Side-chain replacements in a minibinder for a DUF7665 domain-containing protein

The binder covered an exposed strand, with its neighbouring helices and loops, on a DUF7665 domain-containing protein from Actinomycetes. This surface offered backbone hydrogen bonds and a hydrophobic patch bordered by charged side chains.

Target sequence: MSDSEQTMSPGEARLRADLAGEAFMVGLQAEKWRNPLLEWPVLRIHVAVGDREFVRMRLLVDGYPSRAPGGQLWDDSSNSPQPVGKWPTGGTAGKVFRPDWSPPNQNAPYLPCDRAGLSTHPDWAHAIPDRAWNAARTIDFYLDEIYGELTDARLPTERAA

Starting binder, 80 residues: MDVEVEEVTGEEANPVPPSRAGEFRFYAIEVPRDATYEQIDEAQEEAARQVGVLPDVVALPKRPSADPDLKRFAFLVRRR

Co-folded model of the target and the binder:
């Protein structure tokens, strides 16, 4: 039964503690991610792409940490999923953000740390447990997985319309 | 975006356990309720410039804005 009279759920409290944790803060200082904005159950954050670029992500964090975060590449100016033409490419990014992955999974990372990845590939928890989400993980684990796949990627340059 | 930055207590911001509150300074800003997320990012960056440090974490505070046309965010800055 929910904690209907509390101002903050246990999941939100755990996430707020993780966002103030040393590993998350080190990632901020190293510019692996920035601009965390929590409007429970949504965490918005920018994740580094290559050397100096950032992609925006919207993470659904309901059920945290028992349930994996569900990330999407996001366009904050239109407040909608990032169009495929603007996704990061290069390195391993195309293996992670896959235009051919069927709806509703588009924009989600194809990774065992992610809600959509795990729900469509439940075998990943056993096959690659070191990369899979579980209830002992923290938000910085999730972000490190994304960051690592975007290290050699780039964002497309804007073309004239 | 013009931003008025208010220093607040850790109790109001409620982003960390009380035992860790001494590790941070806490601030609040208010933006239009219909602000886009790009506008909110700009407000956060301007607030960071005013207080002299990069923003660490932004979250909804315990107390919302008294003005129904605004929404309030709290952010914390690690003391370093």

At the start, binder Val58 and Leu60 paired with the target backbone at Pro36 and Leu38, while binder Asp41, Lys71 and Arg78 formed salt bridges with target Arg56, Glu39 and Glu22, respectively. Each variant was made from the current lead, the best design up to that point. All structures and binding effects came from computation, not measurement.

1. Introducing Y37H/D56Y gave no real shift in predicted binding. In the binder's second helix, Tyr37 had rested against target Leu37, Arg44, Asp76 and Asn79 and hydrogen-bonded to Glu39; histidine kept Arg44 and Asp76, hydrogen-bonding to the former. Binder loop position 56 exchanged target Met25 for Leu28 and Gln29. Gains and losses may have cancelled, and the starting design remained the lead.

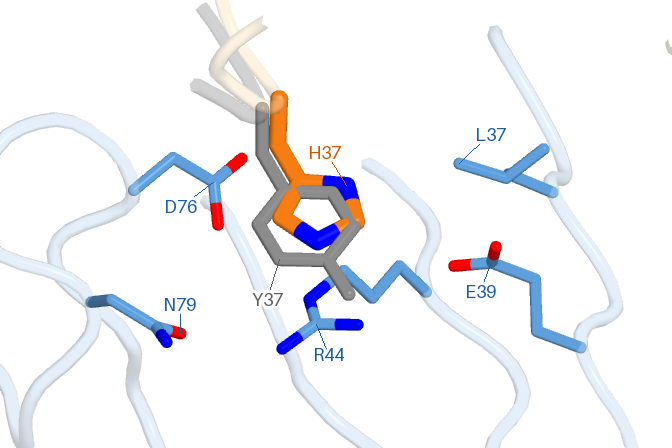
Y37H, with the old side chain gray, the new one orange, and target Leu37, Glu39, Arg44, Asp76 and Asn79 blue. Each close-up shows one of several predicted models, with close polar atoms joined by dashes; the discussion ignores those that don't recur across predictions.

2. Predicted binding after Y37D/A59V was far worse than that of the current lead. The binder lost its Tyr37 ring, and loop residue Ala59, which had touched target Leu38, became bulkier. The variant could not be placed reliably, leaving no new contacts to interpret.

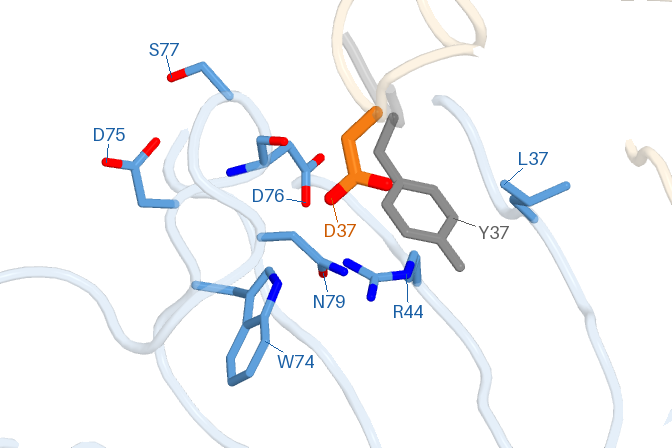
Y37D laid onto the earlier design's pose, near target Leu37, Arg44 and Asp76.

3. Y37D alone seemed to leave computed affinity far lower. Again no dependable binding geometry emerged, so this replacement was damaging even without A59V. Aspartate probably both sacrificed ring packing and brought negative charge near target Glu39 and Asp76.

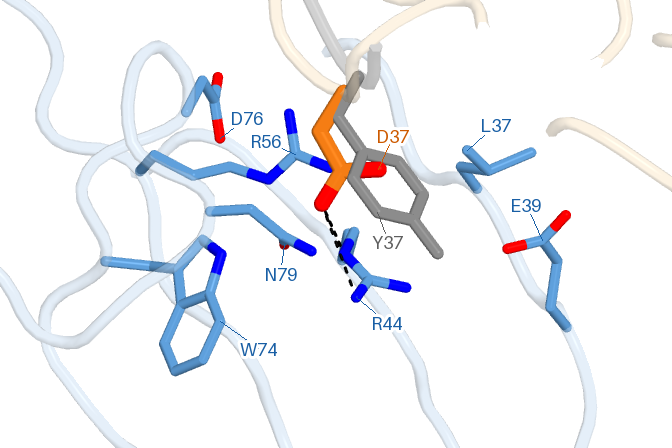
Y37D among target Leu37, Glu39, Arg44 and Asp76.

4. Under R20Y/Y37K, predicted affinity went down. Arg20, in the binder's first helix, had hydrogen-bonded to the backbone of target Ala20. The binder now sat differently, with Tyr20 against target Leu111, Pro112, Ile128 and Arg131, while binder Lys37 found no lasting partner. Either replacement could have prompted the move.

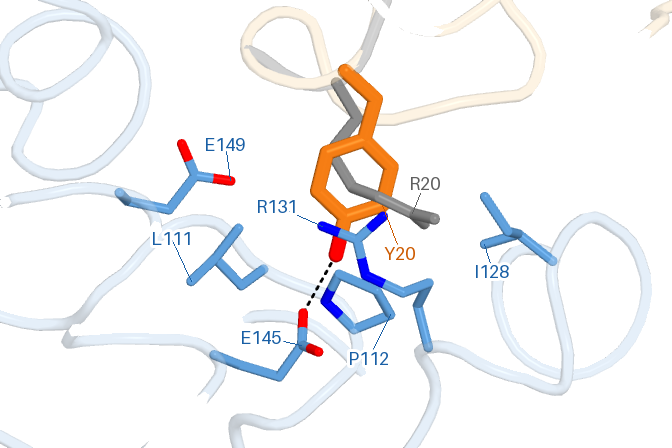
R20Y, with the old binder laid onto the new pose, near target Leu111, Pro112, Ile128 and Arg131.

5. The V57S/P61V variant's engagement with the target was predicted to intensify greatly, and it became the current lead. Binder loop residue Val57 had lain against target Leu19 and Pro36, whereas serine only grazed Leu28. In the binder's second strand, Pro61 had lacked a stable contact, whereas valine met target Arg16 and Leu38. The binder shifted, bringing its Gln44 to target Asn35 and Pro36 and giving up contacts that included binder Phe24 with target Met25. Valine suits a strand better than proline and may have eased pairing, but neither replacement was tested alone.

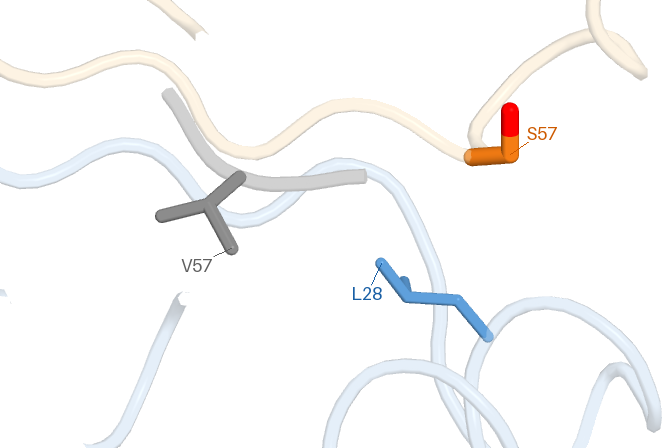
V57S, with the old binder laid onto the new pose, beside target Leu28.

6. Versus the current lead, Q44Y/K71N was predicted to bind far worse. Gln44, in the binder's second helix, had hydrogen-bonded to target Asn35 and the Pro36 backbone; tyrosine merely leaned on Asn35. In the binder's third strand, Asn71 lost lysine's salt bridge to target Glu39. Both polar losses plausibly contributed.

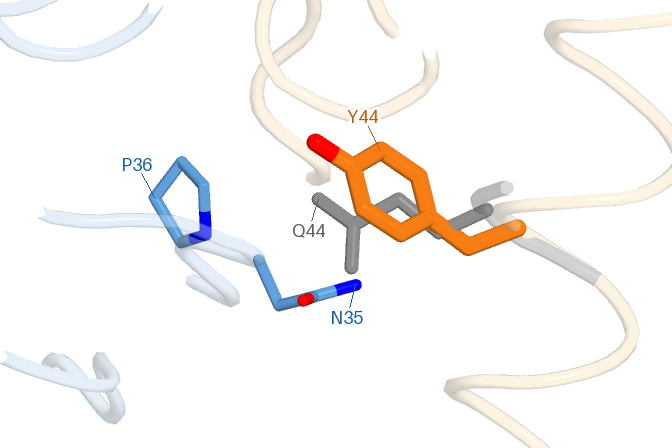
Q44Y beside target Asn35 and Pro36.

7. Introducing D41G/V61T brought a decline in predicted binding. Glycine removed the salt bridge from binder Asp41 to target Arg56 and may have loosened the second helix. Binder Thr61 retained valine's contacts with target Arg16 and Leu38 and added a hydrogen bond to Arg16. The contacts thus pointed toward D41G, though its effect was not isolated.

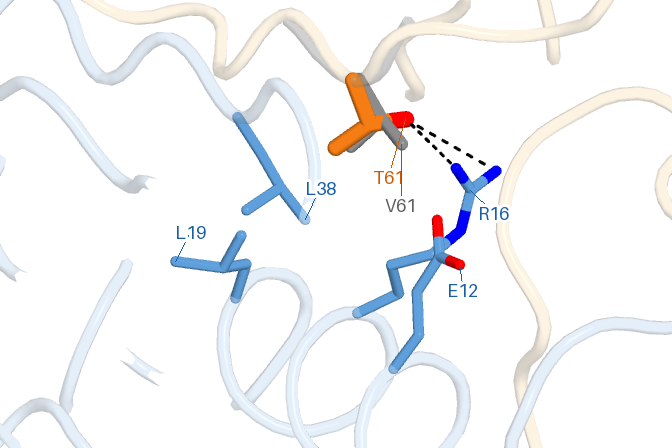
V61T among target Glu12, Arg16, Leu19 and Leu38.

8. Modelled binding after L60P was far worse than that of the current lead. Leu60, in the binder's second strand, had made backbone hydrogen bonds with target Pro36 and Leu38 and nestled against Leu37. Proline only brushed these residues, and binder Gln44 lost hold of target Asn35. Lacking an amide hydrogen, proline probably broke the strand pairing.

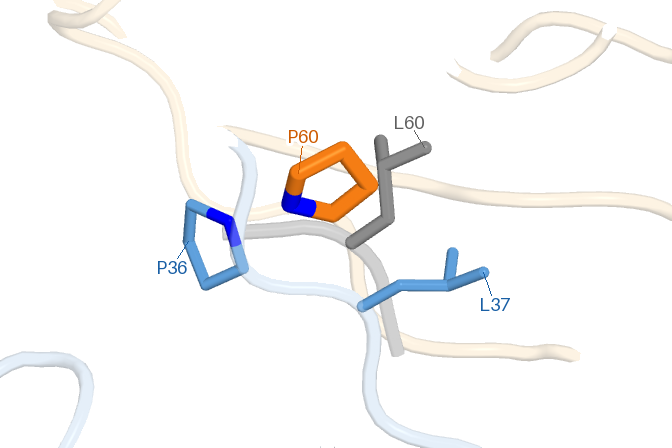
L60P beside target Pro36 and Leu37.

9. Q44H appeared to leave predicted affinity much lower. Glutamine's hydrogen bonds to target Asn35 and Pro36 disappeared, and histidine made no persistent contact. This single replacement suggested that polarity was not enough without the reach and flexibility of glutamine.

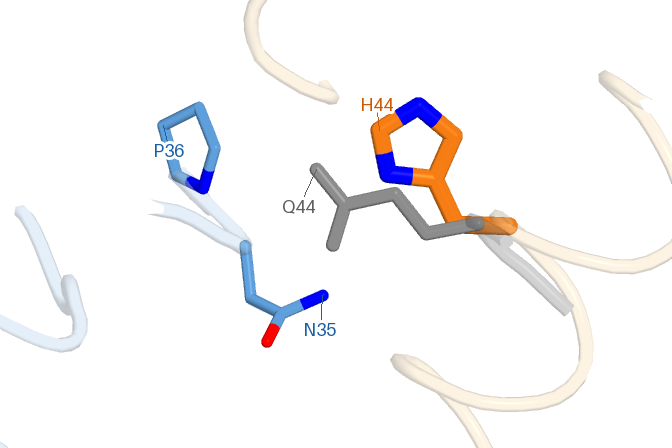
Q44H beside target Asn35 and Pro36.

10. Under E38Y/K71M, computed affinity went down sharply. Glu38, in the binder's second helix, had only skimmed target Arg56 and Ser77, while binder Lys71 had paired with target Glu39. Uncharged methionine could not supply that salt bridge, but with no trustworthy placement of the variant, the cause stayed uncertain.

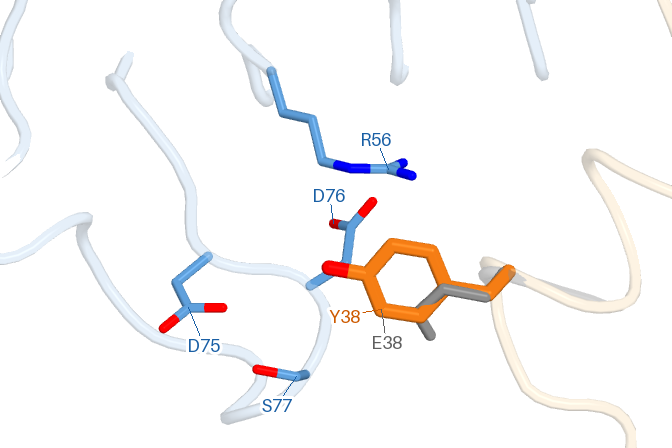
E38Y near target Arg56, Asp75, Asp76 and Ser77.

11. The Y37W variant's engagement was predicted to fade markedly. Tryptophan kept target Arg44 and Asp76 and reached Arg56 and Trp74, but lost tyrosine's contact with Leu37 and hydrogen bond to Glu39. Binder Gln44 also lost its hydrogen bond to target Asn35. The larger ring may have nudged the helix out of position.

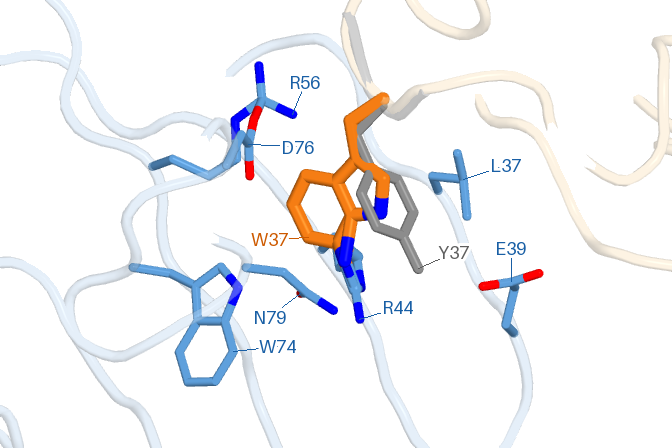
Y37W among target Leu37, Glu39, Arg44, Arg56, Trp74 and Asp76.

12. Versus the current lead, N14V was expected to bind worse. Binder loop residue Asn14 had made only glancing contact with target Arg16, and valine sat against it more fully. The contacts did not explain the decline.

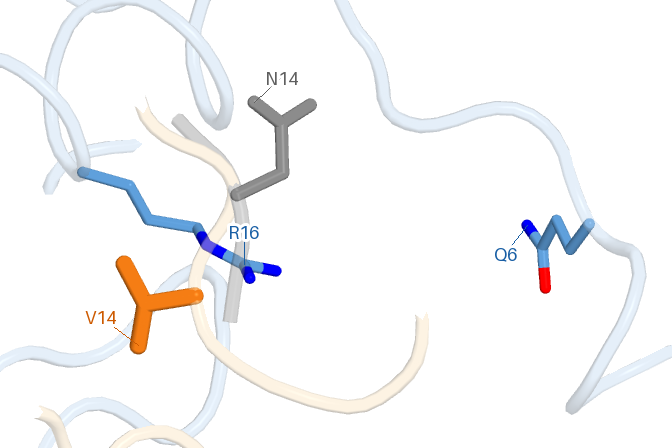
N14V near target Gln6 and Arg16.

13. Introducing Q44F produced a steep decline in predicted binding. Phenylalanine kept none of glutamine's contacts with target Asn35 and Pro36, and the salt bridge from binder Lys71 to target Glu39 also vanished. As with tyrosine and histidine, a rigid ring seemed unable to stand in for the amide.

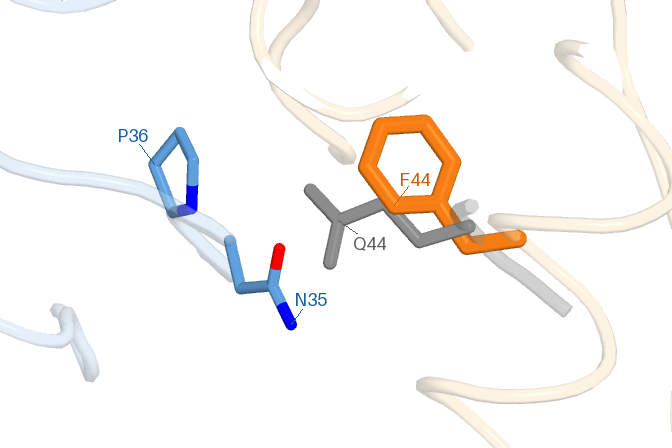
Q44F beside target Asn35 and Pro36.

14. Predicted binding after P15L was far better than that of the current lead, and the replacement was carried forward. Binder loop residue Pro15 had rested on target Arg16 and Ala17, which leucine scarcely reached. Binder Glu38 and Phe73 gained packing with target Ser77 and Glu39, respectively, while binder Ala13 lost a backbone hydrogen bond to target Arg16. The local contacts did not explain the gain; a freer loop may have let the rest of the interface settle.

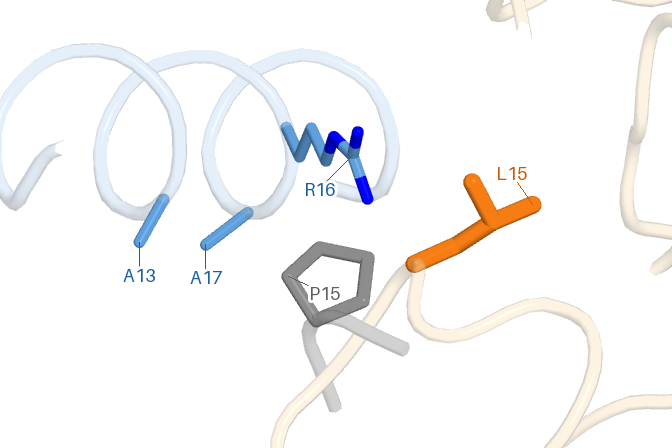
P15L near target Ala13, Arg16 and Ala17.

15. E38N/A59M seemed to leave modelled affinity far lower. Binder Asn38 hydrogen-bonded to target Ser77, where glutamate had packed, and binder Met59 added target Leu19 to alanine's contact with Pro36. Other contacts formed too, but binder Phe73 and Leu76 lost their packing with target Glu39 and Ala20. Crowding by methionine or loss of the negative charge might have outweighed the additions.

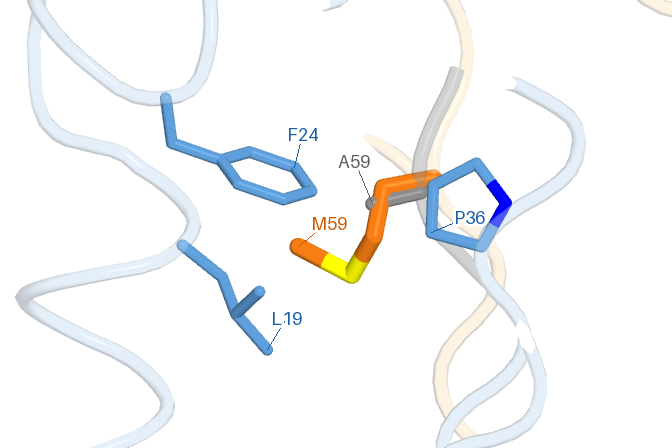
A59M among target Leu19, Phe24 and Pro36.

16. Under R20F/F73N, predicted affinity went down steeply. Phe73, in the binder's third strand, had covered target Leu37 and Glu39; asparagine held neither. The binder adopted another pose, its position 20 leaving the fringe of target Ala17 and Ala20 for Leu111, Pro112, Ile128 and Arg131. As in variant 4, adding a ring there while removing one from the main interface accompanied relocation.

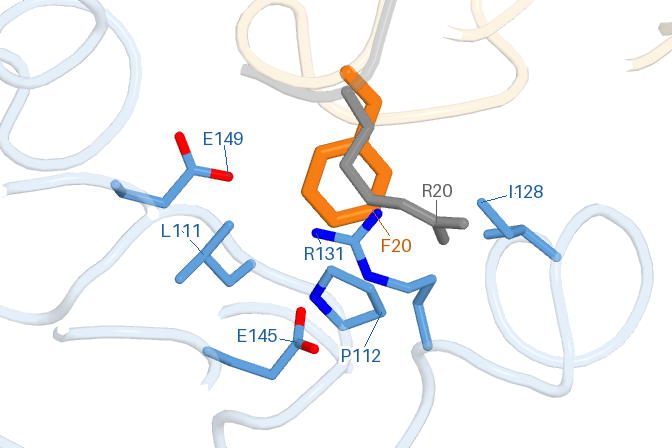
R20F, with the old binder laid onto the new pose, near target Leu111, Pro112, Ile128 and Arg131.

The best design overall carried P15L/V57S/P61V. It was predicted to bind far better than the start, and its interface was modelled with confidence.

Final sequence: MDVEVEEVTGEEANLVPPSRAGEFRFYAIEVPRDATYEQIDEAQEEAARQVGVLPDSVALVKRPSADPDLKRFAFLVRRR

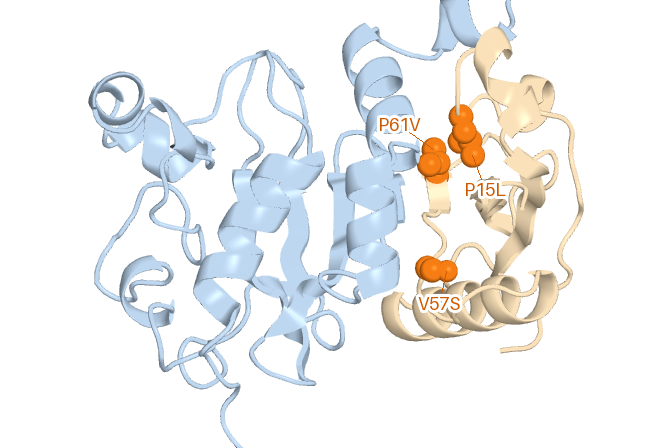
The whole final complex, with the target pale blue, the binder pale orange and side chains that differ from the start as orange spheres.

The predictions favored a binder strand whose backbone, at Leu60 and Lys62, paired with target Pro36 and Leu38. They favored valine at binder position 61, against target Arg16 and Leu38, in combination with serine at binder position 57. In the binder's early loop, they preferred Asn14 to valine and Leu15 to proline.

Around the strand, the favored binder had moderately sized aromatic rings, Tyr37 and Phe73, over target Leu37, and a flexible amide, Gln44, beside target Asn35 and Pro36. Its acidic Asp41 faced target Arg56, its basic Lys71 faced target Glu39, and its Ala59 stayed small, although these positions and Phe73 were varied only in paired replacements. On the binder, the predictions argued against proline at 60, rings at 44, and aspartate or tryptophan at 37, and against adding an aromatic at 20 while removing one from the main interface.